The target is a GYD domain-containing protein from Pseudomonadota.

Target sequence: MSYVTVSNWNLESWDDSMLGIAQDKFVPMIQALGATTVSMVRTGDLSMMVVTHYPDGETAKIAAEKISEIRSEAAAEFSMSLVSVQAGEVLASG

Starting nanobody, numbered sequentially along its chain: QVQLQESGGGLVQAGGSLRLSCAASGSTLSRRIAGWYRQAPGKQREFVAISFSSFPFYAGSVKGRFTISRDNAKNTVYLQMNSLEPEDTAVYYCNVIPRGRDYWGQGTQVTVSA

Here is the predicted structure of the unmutated complex.
């Protein structure tokens, strides 16, 4: 069954250059760990959500340590704060 | 102001090796995100290797053949390219993101002949 993680973030400031950095750097890094899709979603003026799909929970489990390191470095590099992480199996999809 | 200078490109036969260098000025590269990207004619720029939080990440097409590394004393990031194939022919760009600002080098041509 496919597996999804969702992380929510607060930002100190927003800069449009963040779109290019996300697309050119973070998406490829996360995909290199086995993710099938990565969506970085603006949820407010200074908030965003990262939704990551994996083919299964085992792939997500194997990736988890490096994903945690990516989150820590992103927080430091971009003055962001991790608010929450949720994860689970996909029970239905279209 | 951060400036990046790539070097080490050139013409090499298939199976050969090259080492690309990217010297930075105006900022230290210590624990910053640094990466290598490439663009072949008529194609979009693609990810090759990223060094992030001392972990390397590689595109599937280069994994096992290319190695990204840093020399913080020289403020330089490297890409060691081994077992080169004609499909690796491209302009290679160095990229760094000190404090969320995106900086790119001018590029260095790598040409791999059959």
């Amino acid at each position: 069954m496919s597996y999804v993680t969702v992380s929510n973030w607060n930002l100190e400031s927003w800069d449009d250059s963040m779109l290019g950095i996300a697309q050119d750097k973070f998406v490829p890094m996360i995909q290199a760990l086995g993710a099938t899709t990565v969506s970085m979603v603006r949820t407010g003026d200074l908030s965003m959500m990262v939704v990551t799909h994996y083919p299964d929970g085992e792939t997500a489990k194997i990736a988890a340590e490096k994903i945690s390191e990516i989150r820590s470095e992103a927080a430091a590099e971009f003055s962001m704060s991790l608010v929450s992480v949720q994860a689970g199996e996909v029970l239905a999809s279209g | 102001q951060v400036q990046l200078q790539e070097s080490g490109g050139g013409l090499v036969q298939a199976g050969g090796s090259l080492r690309l260098s990217c010297a930075a000025s105006g900022s230290t590269l210590s624990r910053r995100i640094a990466g290598w990207y490439r663009q072949a004619p008529g194609k979009q720029r693609e990810f090759v290797a990223i060094s992030f939080s001392s972990f390397p990440f590689y595109a599937g097409s280069v994994k096992g053949r290319f190695t990204i590394s840093r020399d913080n004393a020289k403020n330089t990031v490297y890409l060691q390219m081994n077992s080169l194939e004609p499909e690796d022919t491209a302009v290679y760009y160095c990229n760094v993101i000190p404090r969320g600002r995106d900086y790119w080098g001018q590029g260095t041509q790598v040409t791999v002949s059959a």

All structures and binding outcomes here are computed predictions, not laboratory measurements.

What happens when the binder takes F52->W in CDR2 and P98->I in CDR3? The pair is predicted to improve binding and becomes the reference, the design that the next trial modifies and is compared with. W52 keeps phenylalanine's contacts with the target's F26, M29, I70 and E73 and adds A74, while position 98 only grazes target E77 either way. The larger ring may fill this mostly nonpolar patch better, though neither mutation is tested alone.

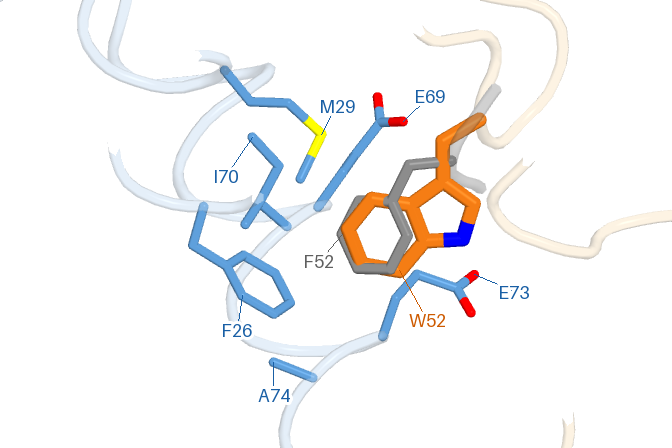
F52->W, with the old side chain in gray, the new one in orange and target residues, including F26, M29, I70 and A74, in blue. In every panel, a dashed line is a polar contact in that particular model; some don't hold up in repeat predictions, and the text doesn't count them.

How does F55->M in CDR2 fare? It gives a better predicted binder and is carried forward. Phenylalanine lies against the target's K66, whereas methionine rests on E69. A flexible chain may fit beside these long, charged residues more easily than a rigid ring.

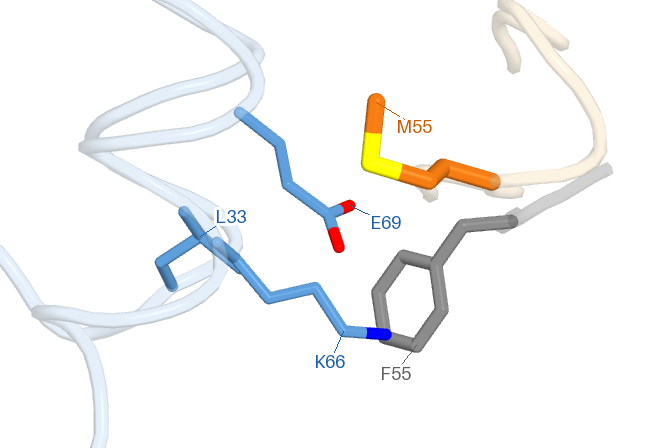
F55->M near the target's L33, K66 and E69.

What follows from combining M55->F and F57->L in CDR2? The variant is far inferior by the score and is dropped. The reference's M55 touches target E69 and its F57 covers M29, A32, L33 and I70, but the variant has no reliable pose. Since restoring F55 alone would recreate the first trial's design, F57->L is the likely cause, perhaps because leucine cannot span so broad a hydrophobic patch.

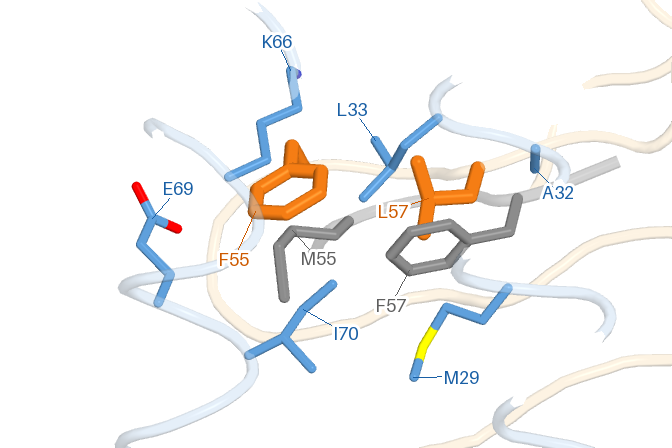
M55->F and F57->L among the target's M29, A32, L33, K66, E69 and I70.

Does I97->L in CDR3 make a difference? It is predicted to improve binding and joins the reference. Both isomers touch the target's I21, K25 and F78. The binder's I33 replaces its Y37 in packing against K25, and its R99 and G100 lose backbone hydrogen bonds to target E77. Leucine's shape may fit better, but the contacts do not clearly explain the gain.

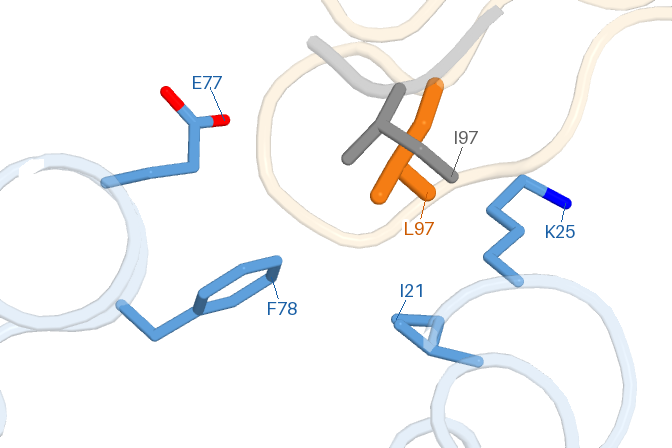
I97->L beside the target's I21, K25 and F78.

What do S54->D and Y58->H in CDR2 do together? The design is superior by the score, so both stay. Position 54 has no lasting target contact before or after, and position 58 only brushes the target's A32. Elsewhere, binder W52 gains target F78 and binder F57 gains K66, while binder L97 leaves K25. The benefit may be indirect, through how the loop sits.

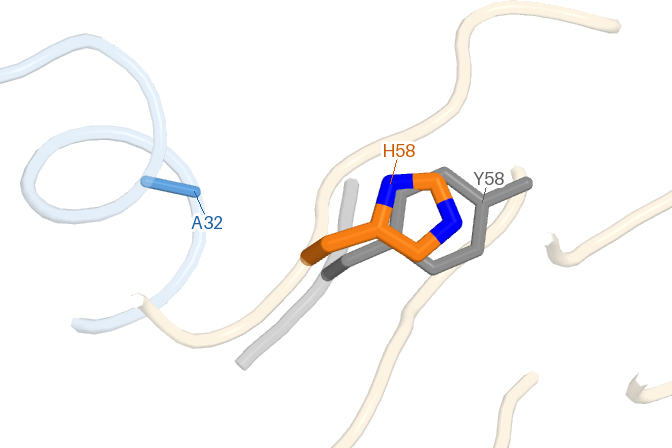
Y58->H next to the target's A32.

Where does a trial of I50->L in CDR2 with G100->I in CDR3 land? Predicted binding is about unchanged, and the reference stands. L50 keeps isoleucine's contacts with target K25 and M29. Glycine skims the target's S17 and I21, whereas I100 settles against D15, I21 and F78. Binder W52 loses F78, however, so gains and losses may cancel.

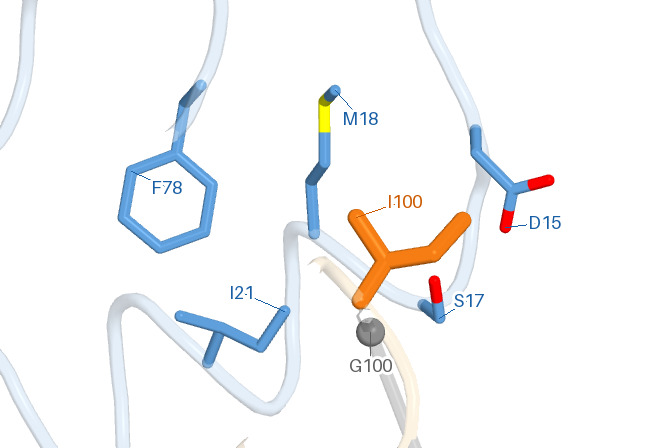
G100->I near the target's D15, I21 and F78.

And if I50->L is paired with I33->V in CDR1? This is a far poorer predicted binder and is set aside. Both positions still touch the target's K25, position 50 keeps M29, and binder F57 loses K66, which hardly explains so large a drop. Since L50 was tolerated in the previous pairing, suspicion falls on the shorter valine or on the combination.

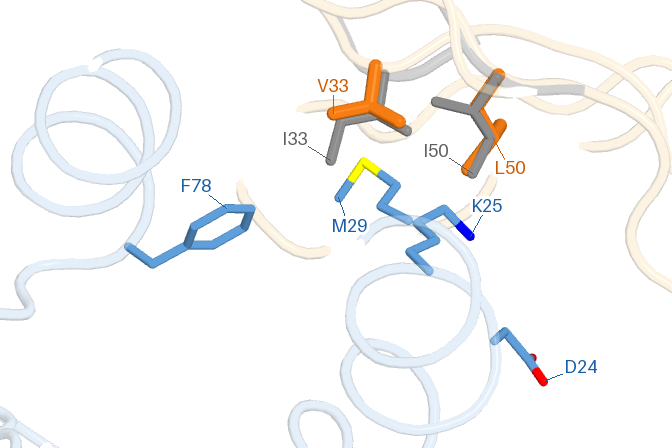
I33->V and I50->L around the target's K25 and M29.

What comes of R32->K in CDR1 alongside S53->R in CDR2? The variant is roughly level by the score and is not adopted. Position 32 loses its faint contact with target E77. R53 replaces serine's hydrogen bond to target E73 with salt bridges to E73 and E77, but binder R31 loses its own bridge to E73. One arginine may simply be displacing another.

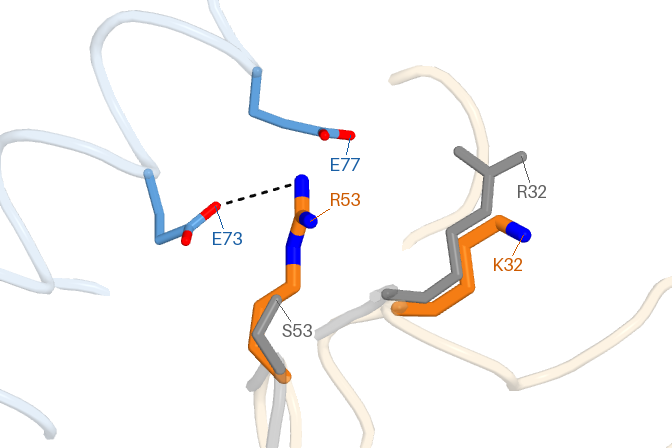
R32->K and S53->R with the target's E73 and E77.

How does the design respond to I50->W in CDR2? The mutation is predicted to impair binding severely and is discarded. Isoleucine nestles against the target's K25 and M29, while the tryptophan variant cannot be placed with confidence. The double ring is probably too bulky for this space.

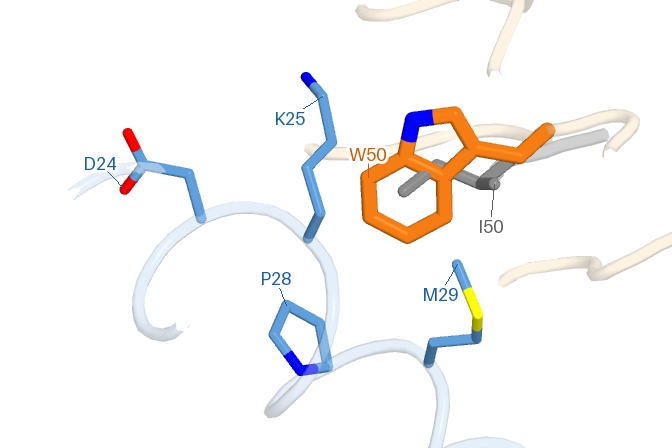
I50->W beside the target's D24, K25, P28 and M29.

What is the effect of R31->G in CDR1? Predicted binding stays about the same, and the reference keeps R31. Arginine forms a salt bridge with the target's E73, and glycine makes no steady contact. The bridge seems to add little, as is common where water competes for the charges.

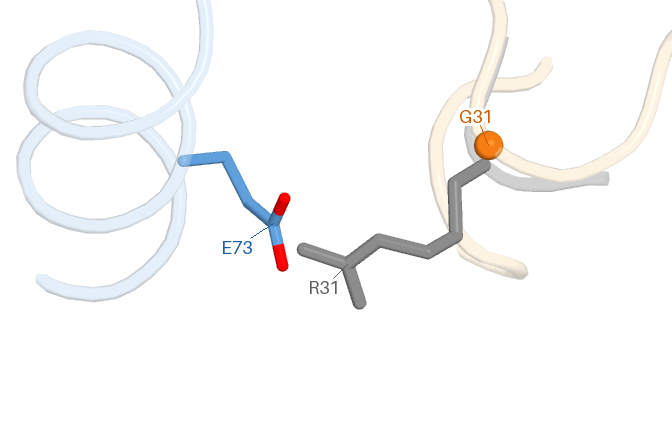
R31->G and the target's E73.

How does M55->E in CDR2 compare with the reference? It is inferior by the score and is left behind. Methionine lies along the target's K66 and E69. Glutamate bridges to K66 and touches I70, but also brings its negative charge close to E69. That repulsion may outweigh the bridge, which would favor a neutral residue here.

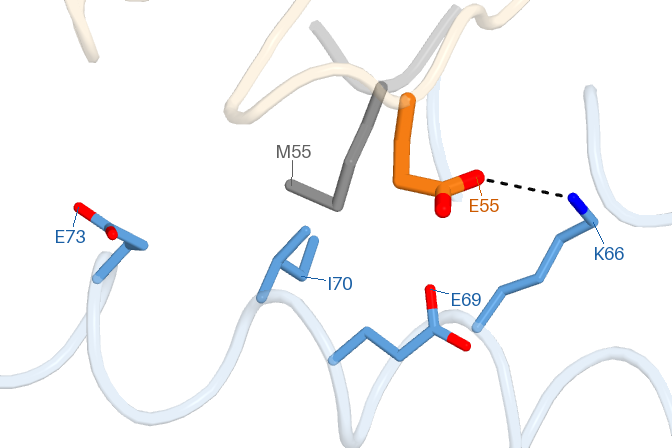
M55->E among the target's K66, E69 and I70.

What about I33->V in CDR1 together with G100->A in CDR3? The pair is predicted to impair binding and is not kept. V33 still touches target K25, and A100 exchanges glycine's glancing contacts with S17 and I21 for packing on F78. Both designs carrying V33 fall behind, hinting that isoleucine's extra carbon matters, though valine is never tried alone.

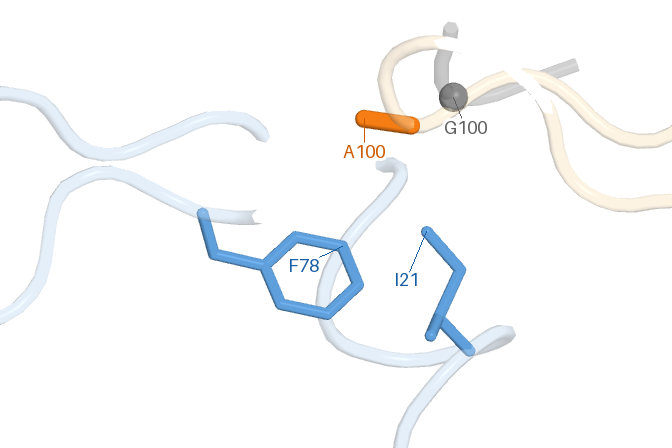
G100->A near the target's I21 and F78.

Where do W52->Q in CDR2 and G100->D in CDR3 lead? They yield a much poorer predicted binder, and the reference is retained. W52 spreads over the target's F26, M29, I70, E73, A74 and F78, and G100 has only light contacts, but the variant finds no dependable pose. Losing the large ring is a plausible cause, although a new charge near target I21 and F78 could contribute.

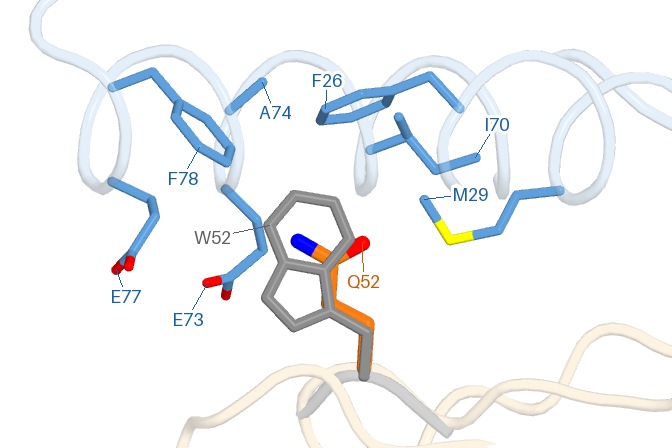
W52->Q, laid onto the earlier design's pose, with target residues including F26, M29, I70 and F78.

What does I50->Q in CDR2 bring? The variant is far inferior by the score and goes no further. Glutamine keeps the contact with target K25 but loses M29. A polar amide probably suits methionine poorly, and together with the tryptophan trial this suggests a need for a medium-sized hydrophobic residue.

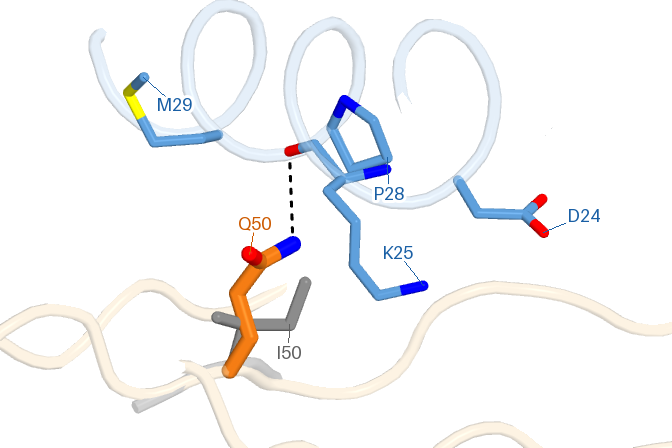
I50->Q beside the target's K25 and M29.

How does R32->K in CDR1 behave by itself? It leaves predicted binding essentially where it was and is not carried forward. Arginine only grazes the target's E77, and lysine has no consistent contact, so there seems to be little to lose.

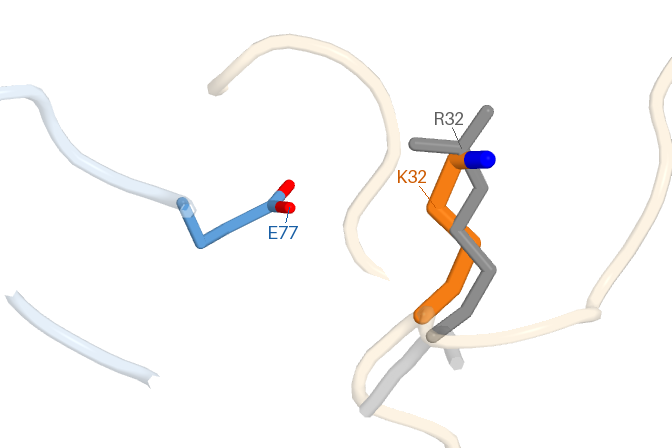
R32->K and the target's E77.

What results from L97->P in CDR3? Proline is predicted to impair binding, so leucine remains. L97 sits against the target's I21 and F78, whereas P97 touches only K25. Binder I33 picks up F78, but binder F57 loses target K66 and I70. Proline's short ring and constrained backbone probably give up hydrophobic coverage and shift the fit.

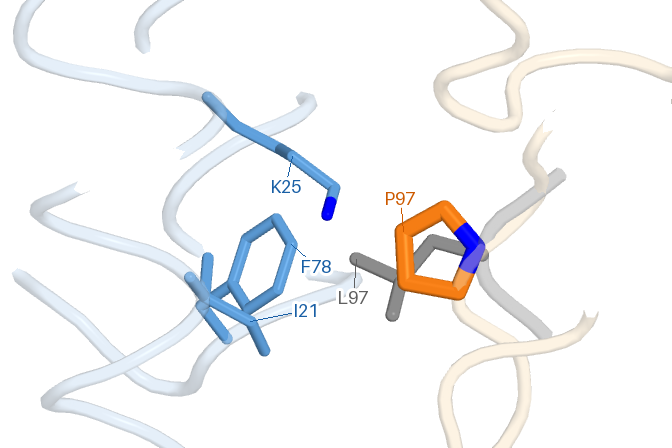
L97->P among the target's I21, K25 and F78.

Which design is best overall? It is the reference from the fifth trial, carrying F52->W, S54->D, F55->M, Y58->H, I97->L and P98->I. It is a far better predicted binder than the start, with a confidently modelled interface.

Final sequence: QVQLQESGGGLVQAGGSLRLSCAASGSTLSRRIAGWYRQAPGKQREFVAISWSDMPFHAGSVKGRFTISRDNAKNTVYLQMNSLEPEDTAVYYCNVLIRGRDYWGQGTQVTVSA

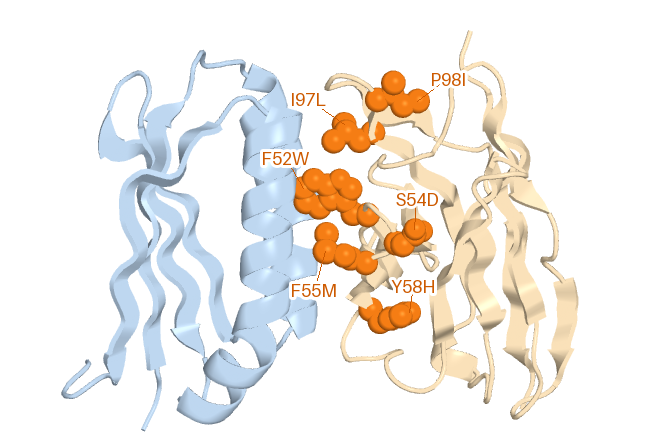
The whole final complex, with the target in pale blue, the binder in pale orange and side chains that differ from the start as orange spheres.

What does this target want from a binder? The predictions favor nonpolar coverage of its helices, largely from CDR2. That means a large aromatic at binder position 52 over target F26, M29, I70 and F78, and phenylalanine at 57 over M29, A32, L33 and I70. They also favor a medium aliphatic residue at 50 against K25 and M29, neutral, flexible methionine at 55 beside K66 and E69, leucine at 97 against I21 and F78, and probably isoleucine at 33.

The binder's Y37 hydrogen-bonds to the backbone of target D24, its F47 rests on P28, and its N95 and D102 engage K25, though none of these is mutated. Salt bridges to target E73 and E77 appear to add little. The predictions argue against a bulky or polar residue at 50, a negative charge at 55, proline at 97 and, less directly, smaller side chains at 33, 52 and 57.